Side-chain replacements in a minibinder against a YdhG-like protein

The binder covered a surface of strands and adjoining loops on a YdhG-like domain-containing protein from Actinomycetes, where aromatic and aliphatic side chains lay beside polar and basic ones. All structures were generated by modelling, and all binding effects were predicted from them rather than measured.

Target sequence: MATVDEFLDSLSPREHRAKLEEILNWVARTWPEMELVVKWNQPMFLHHGTFIIGFSAFPKNIAVAPEPALIDRMRGDIEASGYTTTQRLFRIGWTDPIDYSLLTRIIETQISEKATVTTLWRP

Starting binder sequence: SIEKEYQKYLKIADKLADKMRKALKAGNKKLEDKYLDDGWVLAQQLGEHLPEEQSYRAYNIFFKAAQ

Predicted complex (target, then binder):
């Protein structure tokens, strides 16, 4: 089973490790009630068993996965922060600043909308 | 069986990897976005249907292609 440290140690270059570690640590400190797990080489945060947000490391960027329903509603805000979107993901470039205000809104929206969800994904 | 399901997902991952490699070579940004999304869905399906090691192995076929 991969640990968070094993995932971070797999990242190269050192700058990628540092940037993703910064985000993961910040999320964990800000919402200590969420569980951080690494599944399928992807760190993800769960709230009472339900998926809130996940991260993947790619050569050009971090891909952030807050579920497609949230992307649809917040695409304008996400793109205004300078991040490109797909239907399911948005991209934080390795040299882009991290928009913590945006991440806060995304995570709190997910927690609020999924407050009664007990399955991993939205029904 | 787990082995049959694993072989099924290996084929799915391989097809998706081929599609992603072609999209990247062609510079087709719309297809790159689509196949990245499909890769995220693949990761979920792998985790729901396979043990962790097989899930990781199948996913890495796609992940390496998305370079």
């Amino acid at each position: 089973m991969a640990t968070v440290d094993e995932f971070l140690d797999s990242l190269s270059p050192r700058e990628h490790r540092a940037k993703l570690e910064e985000i993961l640590n910040w999320v964990a400190r800000t919402w200590p009630e969420m569980e951080l797990v690494v599944k399928w080489n992807q760190p993800m945060f769960l709230h009472h068993g339900t998926f809130i947000i996940g991260f993947s490391a790619f050569p050009k960027n971090i891909a952030v996965a807050p579920e497609p329903a949230l992307i649809d509603r917040m695409r304008g805000d996400i793109e205004a922060s300078g991040y490109t979107t797909t239907q399911r993901l948005f991209r934080i470039g390795w040299t882009d600043p991290i928009d913590y205000s945006l991440l806060t809104r995304i995570i709190e929206t997910q927690i609020s909308e999924k407050a009664t969800v007990t399955t991993l994904w939205r029904p | 069986s787990i082995e049959k399901e694993y072989q099924k997902y290996l084929k799915i991952a391989d097809k998706l990897a081929d599609k992603m490699r072609k999209a990247l070579k062609a510079g087709n940004k719309k297809l790159e976005d689509k196949y990245l999304d499909d890769g995220w869905v693949l990761a979920q399906q792998l985790g729901e249907h396979l043990p962790e090691e097989q899930s990781y192995r199948a996913y890495n076929i796609f992940f390496k292609a998305a370079q």

The 67-residue minibinder met this surface mainly through helices 2 and 3. Each candidate was made from, and compared with, the running best, initially the starting design. Both chains had a tryptophan at position 40, distinguished here as binder Trp40 and target Trp40.

1. L46V was evaluated for its effect on binding, and the prediction was neutral. Binder Leu46, in helix 2, had no persistent target contact, and the shorter valine only grazed target Trp40, consistent with a peripheral position. The replacement was not kept.

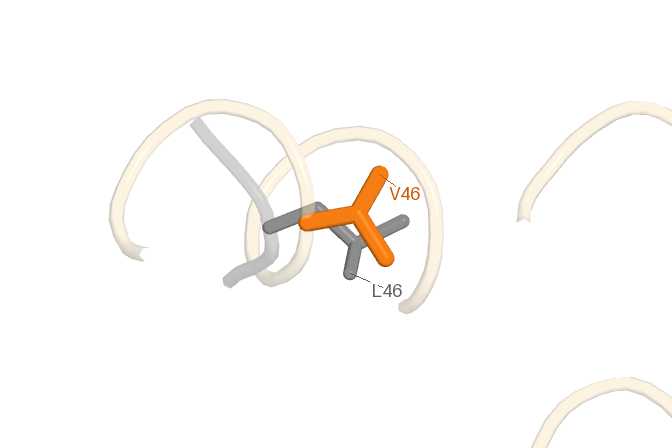
The L46V site, with the old side chain in gray and the new one in orange; target residues, blue in close-ups, were too distant to be drawn. Only one of the repeated predictions is pictured each time, with dashes for its possible hydrogen bonds; the description keeps to bonds found in a majority of the models.

2. Engineered into the running best, D37E was predicted to loosen binding greatly. Binder Asp37, in helix 2, had hydrogen-bonded to target Thr86 and to the backbone of Gln87 and Arg88, while resting against the latter residues. The candidate could not be placed reliably on the target. Glutamate retained the charge, so its extra methylene probably spoiled a close fit to this loop.

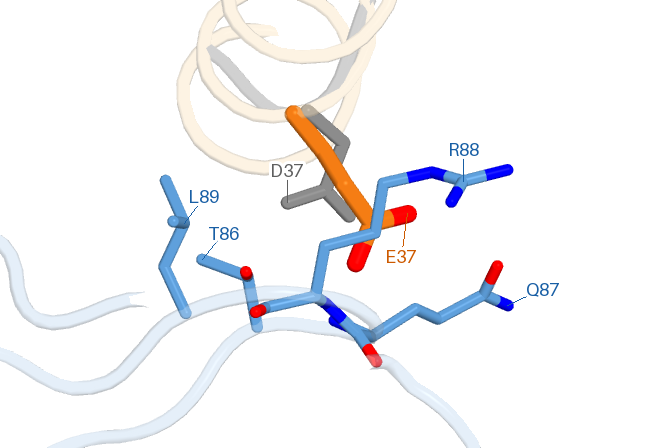
D37E laid onto the earlier design's pose, with target Thr86, Gln87, Arg88 and Leu89.

3. Given L46W, E48Y and S55N, the binder was expected to bind far worse. Binder Glu48 had hydrogen-bonded to target Trp121, Ser55 in helix 3 had brushed target Trp40, and Leu46 had lacked a regular partner. No dependable binding arrangement emerged. Loss of the carboxylate or added aromatic bulk on helix 2 may have contributed, but the effects could not be separated.

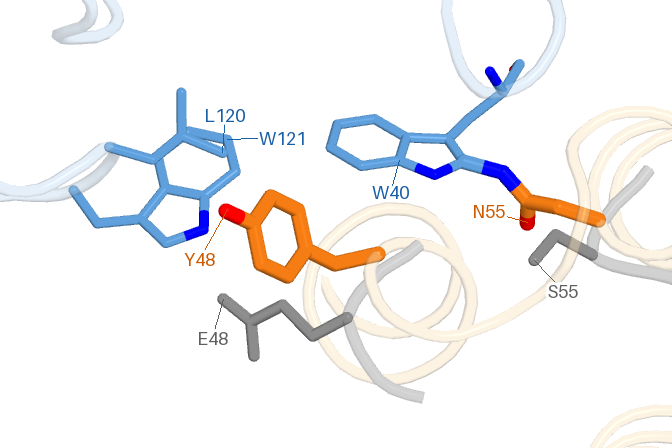
E48Y and S55N, with target Trp40, Leu120 and Trp121.

4. For Y56N with F63L, both in helix 3, the conclusion was that predicted binding improved. Binder Tyr56 had lain against target Asn41, whereas the small, polar asparagine hydrogen-bonded to the backbone of target Trp40. Binder Leu63 retained the phenylalanine's contact with target Phe58 and also reached Asn41. These gains apparently outweighed a lost hydrogen bond between binder Glu48 and target Trp121, although neither replacement was tested alone. The candidate became the running best.

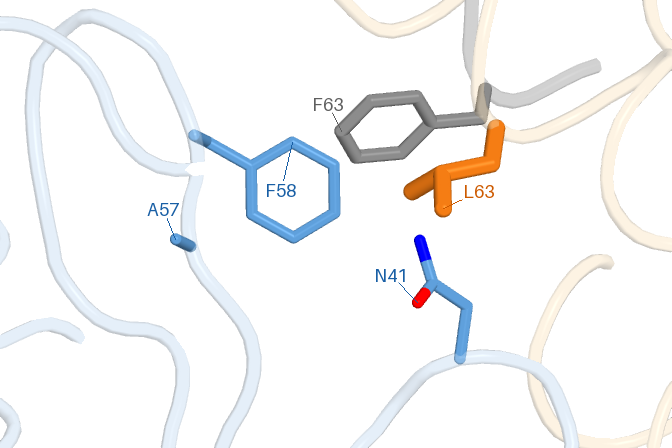
F63L, with target Asn41, Ala57 and Phe58.

5. Modelling indicated that making D37E and N56S would severely compromise binding. The replacements altered binder Asp37, which had gripped the target loop at Thr86, and binder Asn56, which had bonded to the backbone of target Trp40. The candidate's placement was uncertain. Serine may have been too short to reach that backbone, but D37E alone had already produced a similar result.

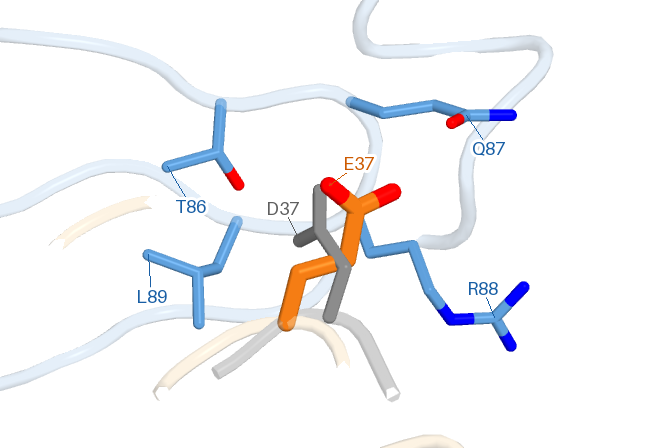
D37E, with target Thr86, Gln87, Arg88 and Leu89.

6. Q44A and E52D were evaluated together, and the predicted effect on binding was unfavorable. In helix 2, Ala44 still contacted target Trp121, as glutamine had. In helix 3, Asp52 traded the glutamate's contact with target Met1 for a salt bridge to Lys39. Binder Trp40 gained contact with target Trp121, while binder Asp37 lost its packing against target Gln87. The new charge pair apparently did not offset the smaller side chain at position 44 or the altered loop packing.

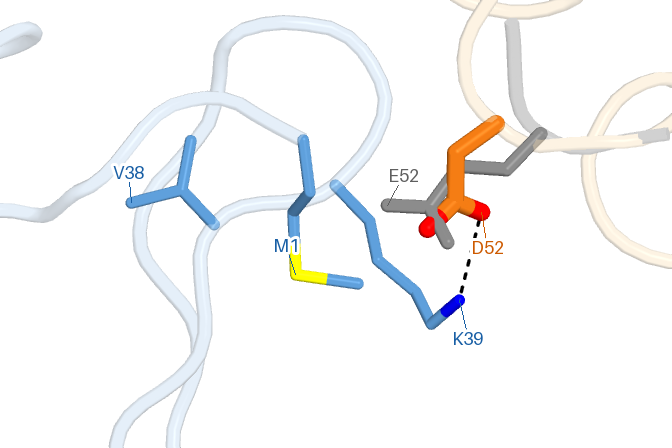
E52D, with target Met1, Val38 and Lys39.

7. Introduced into the running best, L36K, D37E and E52Q sharply weakened computed binding. Binder Leu36, in helix 2, had nestled against target Phe58 and Leu89, while binder Asp37 had held the Thr86 loop and binder Glu52 had touched Met1. No credible complex was obtained. Lysine plausibly suited the nonpolar patch poorly, although D37E could have accounted for the outcome by itself.

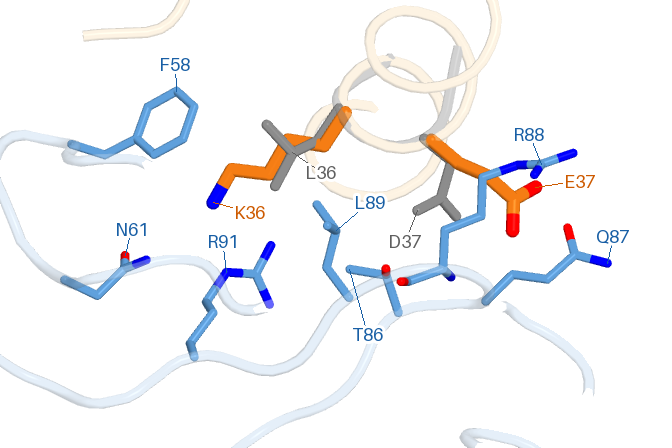
D37E and L36K laid onto the earlier design's pose, with target residues including Phe58, Thr86, Arg88 and Leu89.

8. With L36F, the binder was expected to bind much worse. Leucine had spanned target Phe58 and Leu89, whereas phenylalanine contacted only Phe58. Because both side chains were hydrophobic, this isolated replacement suggested that shape mattered: the branched leucine seemed to fit where a larger, flat ring did not.

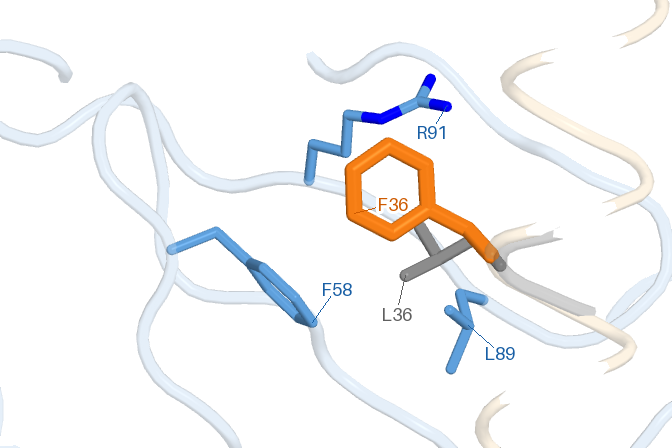
L36F, with target Phe58, Leu89 and Arg91.

9. The finding for Q44W with E52M was that modelled binding deteriorated. Binder Trp44 lay against target Trp121, as glutamine had, so the larger ring acquired no new partner. Binder Met52 gave up the glutamate's contact with target Met1 and only skimmed Lys39. Removing a negative charge near that lysine may have been costly, but neither replacement was isolated.

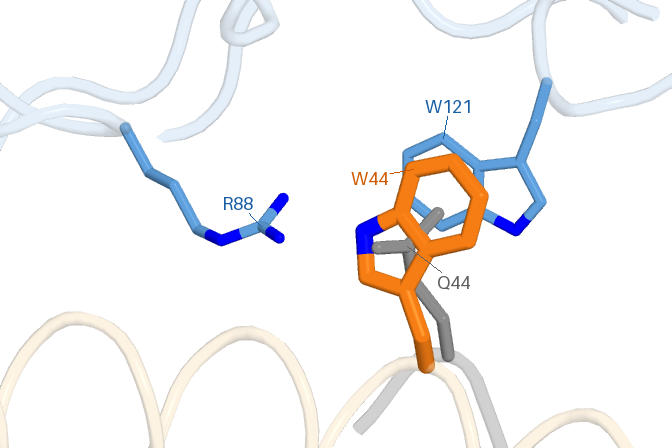
Q44W, with target Arg88 and Trp121.

10. If A43K were made, the prediction indicated, binding would be improved. Binder Ala43, in helix 2, had contacted target Trp40. Lysine preserved that contact and hydrogen-bonded to target Gln42, its long aliphatic stem and terminal amine apparently suiting an aromatic ring beside a polar group. Binder Ser55 also gained a hydrogen bond to target Trp40. Binder Trp40 exchanged contact with target Gln42 for Trp121, and binder Leu63 now met Gln42. The candidate became the running best.

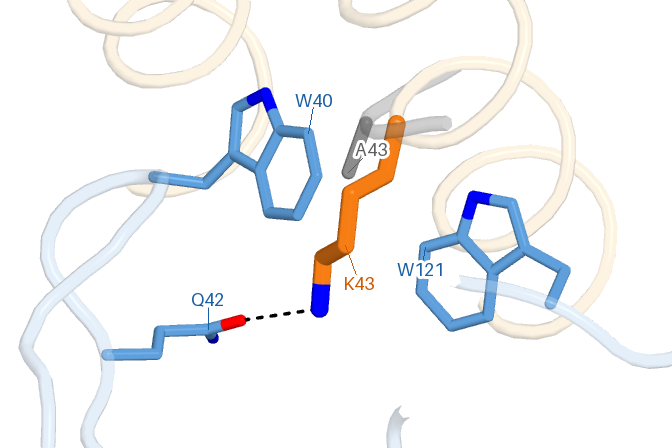
A43K, with target Trp40, Gln42 and Trp121.

11. N60G and L63F were assessed together, and the predicted effect on binding was neutral. Glycine removed the hydrogen bond from binder Asn60, in helix 3, to target Asn41. Phenylalanine contacted target Asn41 and Phe58 in place of the leucine's Gln42, and binder Gln67 lost its hydrogen bond to the backbone of target Ala57. Added packing may have balanced the polar losses. The running best was unchanged.

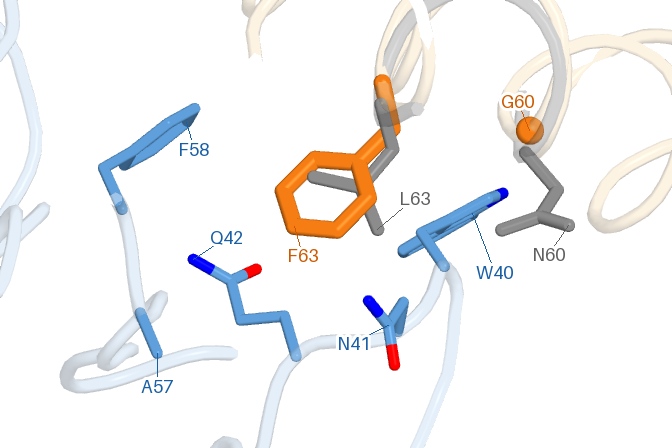
L63F and N60G, with target Trp40, Asn41, Gln42, Ala57 and Phe58.

12. Built into the running best, N28S was predicted to preserve binding. Neither side chain at this binder loop position engaged the target consistently. Elsewhere, binder Lys29 approached the similarly charged target Arg91, and binder Leu63 lost contact with target Gln42, with little apparent consequence. The replacement was not carried forward.

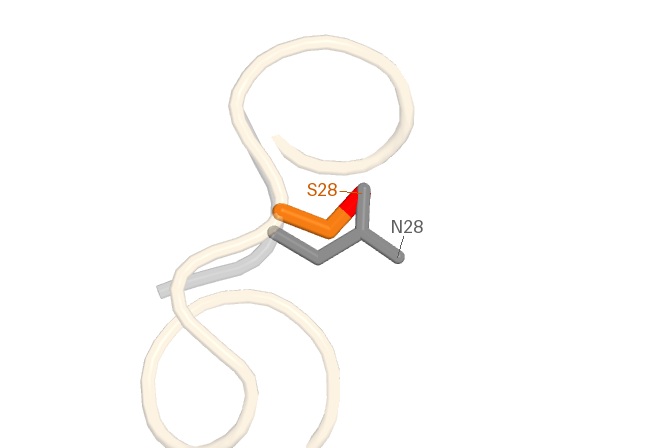
The N28S site, with no target residue near enough to be drawn.

13. Given D33E and K43F, the binder was expected to bind far less well. Binder Asp33, in helix 2, had touched target Thr86 and formed a salt bridge with Arg91, while binder Lys43 had engaged target Trp40 and Gln42. The bound orientation was unresolved. A longer acid may have displaced the salt bridge, and phenylalanine could not supply the lysine's hydrogen bond, so either replacement could have been responsible.

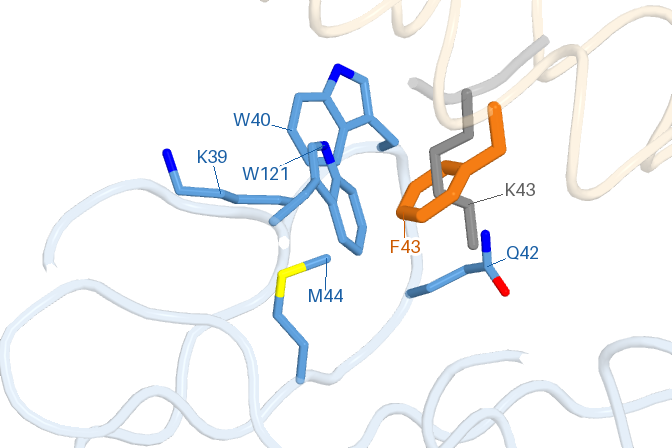
K43F, with target residues including Trp40, Gln42 and Trp121.

14. For D37W, V41W and Q44I, the result was a steep deterioration in predicted binding. Along helix 2, Asp37 had bonded to the target's Thr86 loop, Val41 had leaned on target Arg88, and Gln44 had met target Trp121. Modelling found no trustworthy placement. The bulky indoles may have crowded the loop, which also no longer had a carboxylate to hold it.

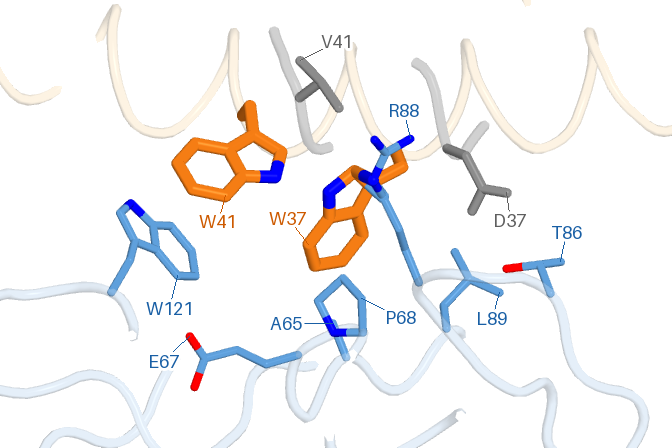
D37W and V41W, with target residues including Thr86, Arg88, Leu89 and Trp121.

15. Making W40F, Q44R and Q67Y was predicted to compromise binding heavily. Binder Trp40, in helix 2, had contacted target Phe51, Ala65, Arg88, Leu89 and Trp121, of which phenylalanine retained only Ala65. Binder Arg44 stayed against target Trp121 and added a hydrogen bond to the Arg122 backbone. At the binder's C terminus, Tyr67 kept contact with target Phe58 and reached Pro59, but lost the glutamine's bond to the Ala57 backbone. Binder Val41 also parted from target Arg88. Loss of the broad indole packing was the likeliest cause, though it was not tested separately.

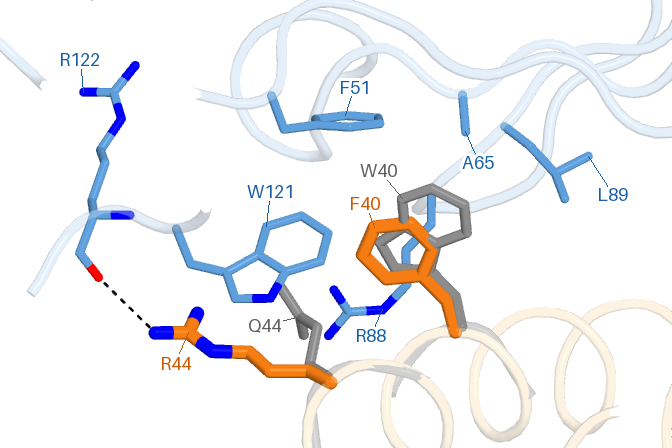
W40F and Q44R, with target Phe51, Ala65, Arg88, Leu89, Trp121 and Arg122.

16. D37Q with Q44V was evaluated, and the computed effect on binding was strongly unfavorable. The candidate could not be positioned with confidence, leaving the fate of the contacts with the target's Thr86 loop and Trp121 unknown. Glutamine, longer than aspartate and uncharged, probably matched the loop poorly. Valine, which is generally less suited to helices, may also have contributed.

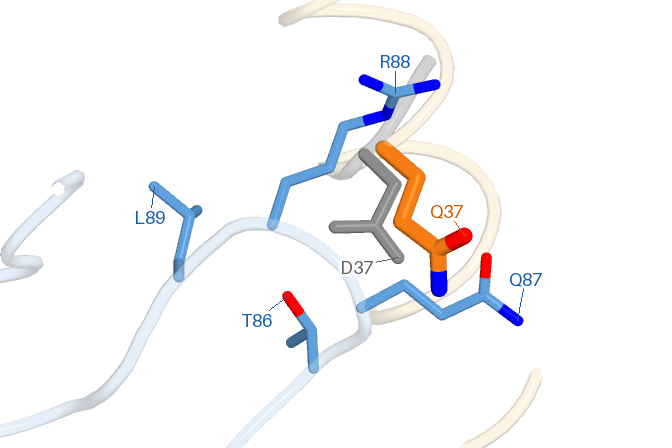
D37Q laid onto the earlier design's pose, with target Thr86, Gln87, Arg88 and Leu89.

17. With G47S, L63F and K64A, the binder was expected to bind better. Binder Gly47, in helix 2, had scarcely reached target Trp40, whereas serine rested against it and hydrogen-bonded to target Trp121. Binder Phe63 contacted target Asn41 and Phe58 instead of the leucine's Gln42, and position 64 had no lasting contact before or after. Binder Asn56 gained packing and further hydrogen bonding with target Trp40, and binder Glu52 met target Lys39. A small hydroxyl side chain plausibly suited the space beside the target's tryptophans, but its contribution was not isolated. The candidate became the running best.

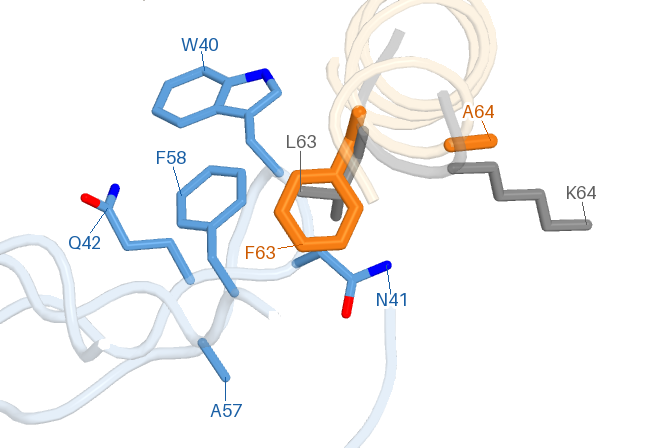
L63F and K64A, with target Trp40, Asn41, Gln42, Ala57 and Phe58.

18. The conclusion for E48D, E52I and F63V was that predicted binding deteriorated greatly. Either acid at binder position 48 only grazed target Trp121, and binder Ile52 kept contact with target Lys39 while adding Trp40. Binder Val63, however, merely brushed target Trp40 and Asn41, where phenylalanine had sat against Asn41 and Phe58. Binder Ser55 and Asn56 also lost hydrogen bonding to the target Trp40 side chain. Together the replacements may have unseated helix 3, and they were not kept.

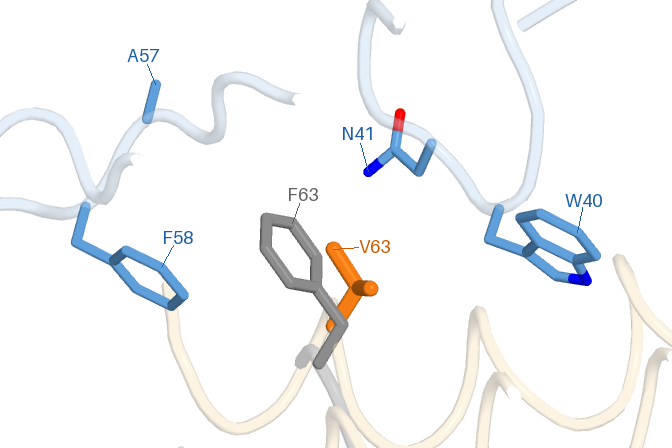
F63V, with target Trp40, Asn41, Ala57 and Phe58.

The best design overall was candidate 17, with the sequence: SIEKEYQKYLKIADKLADKMRKALKAGNKKLEDKYLDDGWVLKQQLSEHLPEEQSNRAYNIFFAAAQ

It differed from the start by A43K, G47S, Y56N and K64A, position 63 having returned to phenylalanine. Its predicted binding was far better than that of the starting design, and its interface was modelled with confidence, although binder Lys29 lay near the like charge of target Lys60.

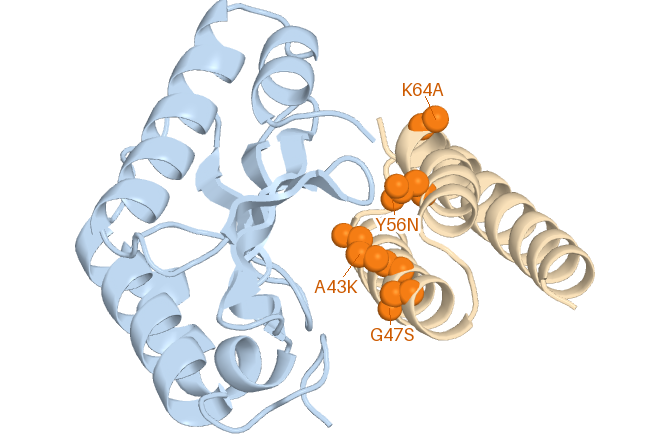
The whole final complex, with the target in pale blue, the binder in pale orange and side chains that differed from the start as orange spheres.

The predictions favored a binder that kept its helix 2 anchors. These were a short acid at position 37 for the target loop from Thr86 to Arg88, an aspartate at 33 for target Arg91, a branched leucine at 36 for target Phe58 and Leu89, and a broad indole at 40 for target Phe51, Ala65, Arg88 and Trp121. Single replacements supported the preferences at 36 and 37, whereas those at 33 and 40 were inferred from combinations. Binder Val41 and Gln44 extended this face, and every candidate that changed either fared worse, always with other replacements present.

Predicted gains accompanied side chains able to form hydrogen bonds around target Trp40: lysine at binder position 43, serine at 47 and asparagine at 56, supported by Ser55. Only the lysine was tested alone, and its bond to target Gln42 was absent from the final model, although its packing persisted. Binder position 63 accommodated leucine or phenylalanine near target Asn41 and Phe58, while the replacements tested alone at 28 and 46 made little difference. The predictions argued against lengthening binder Asp37 or placing a ring at 36 and, less directly, against shrinking binder Trp40, reducing position 63 to valine or removing Glu52. Matching charge or hydrophobicity was not enough at the anchors, where the favored side chains also appeared to match the target in length and shape.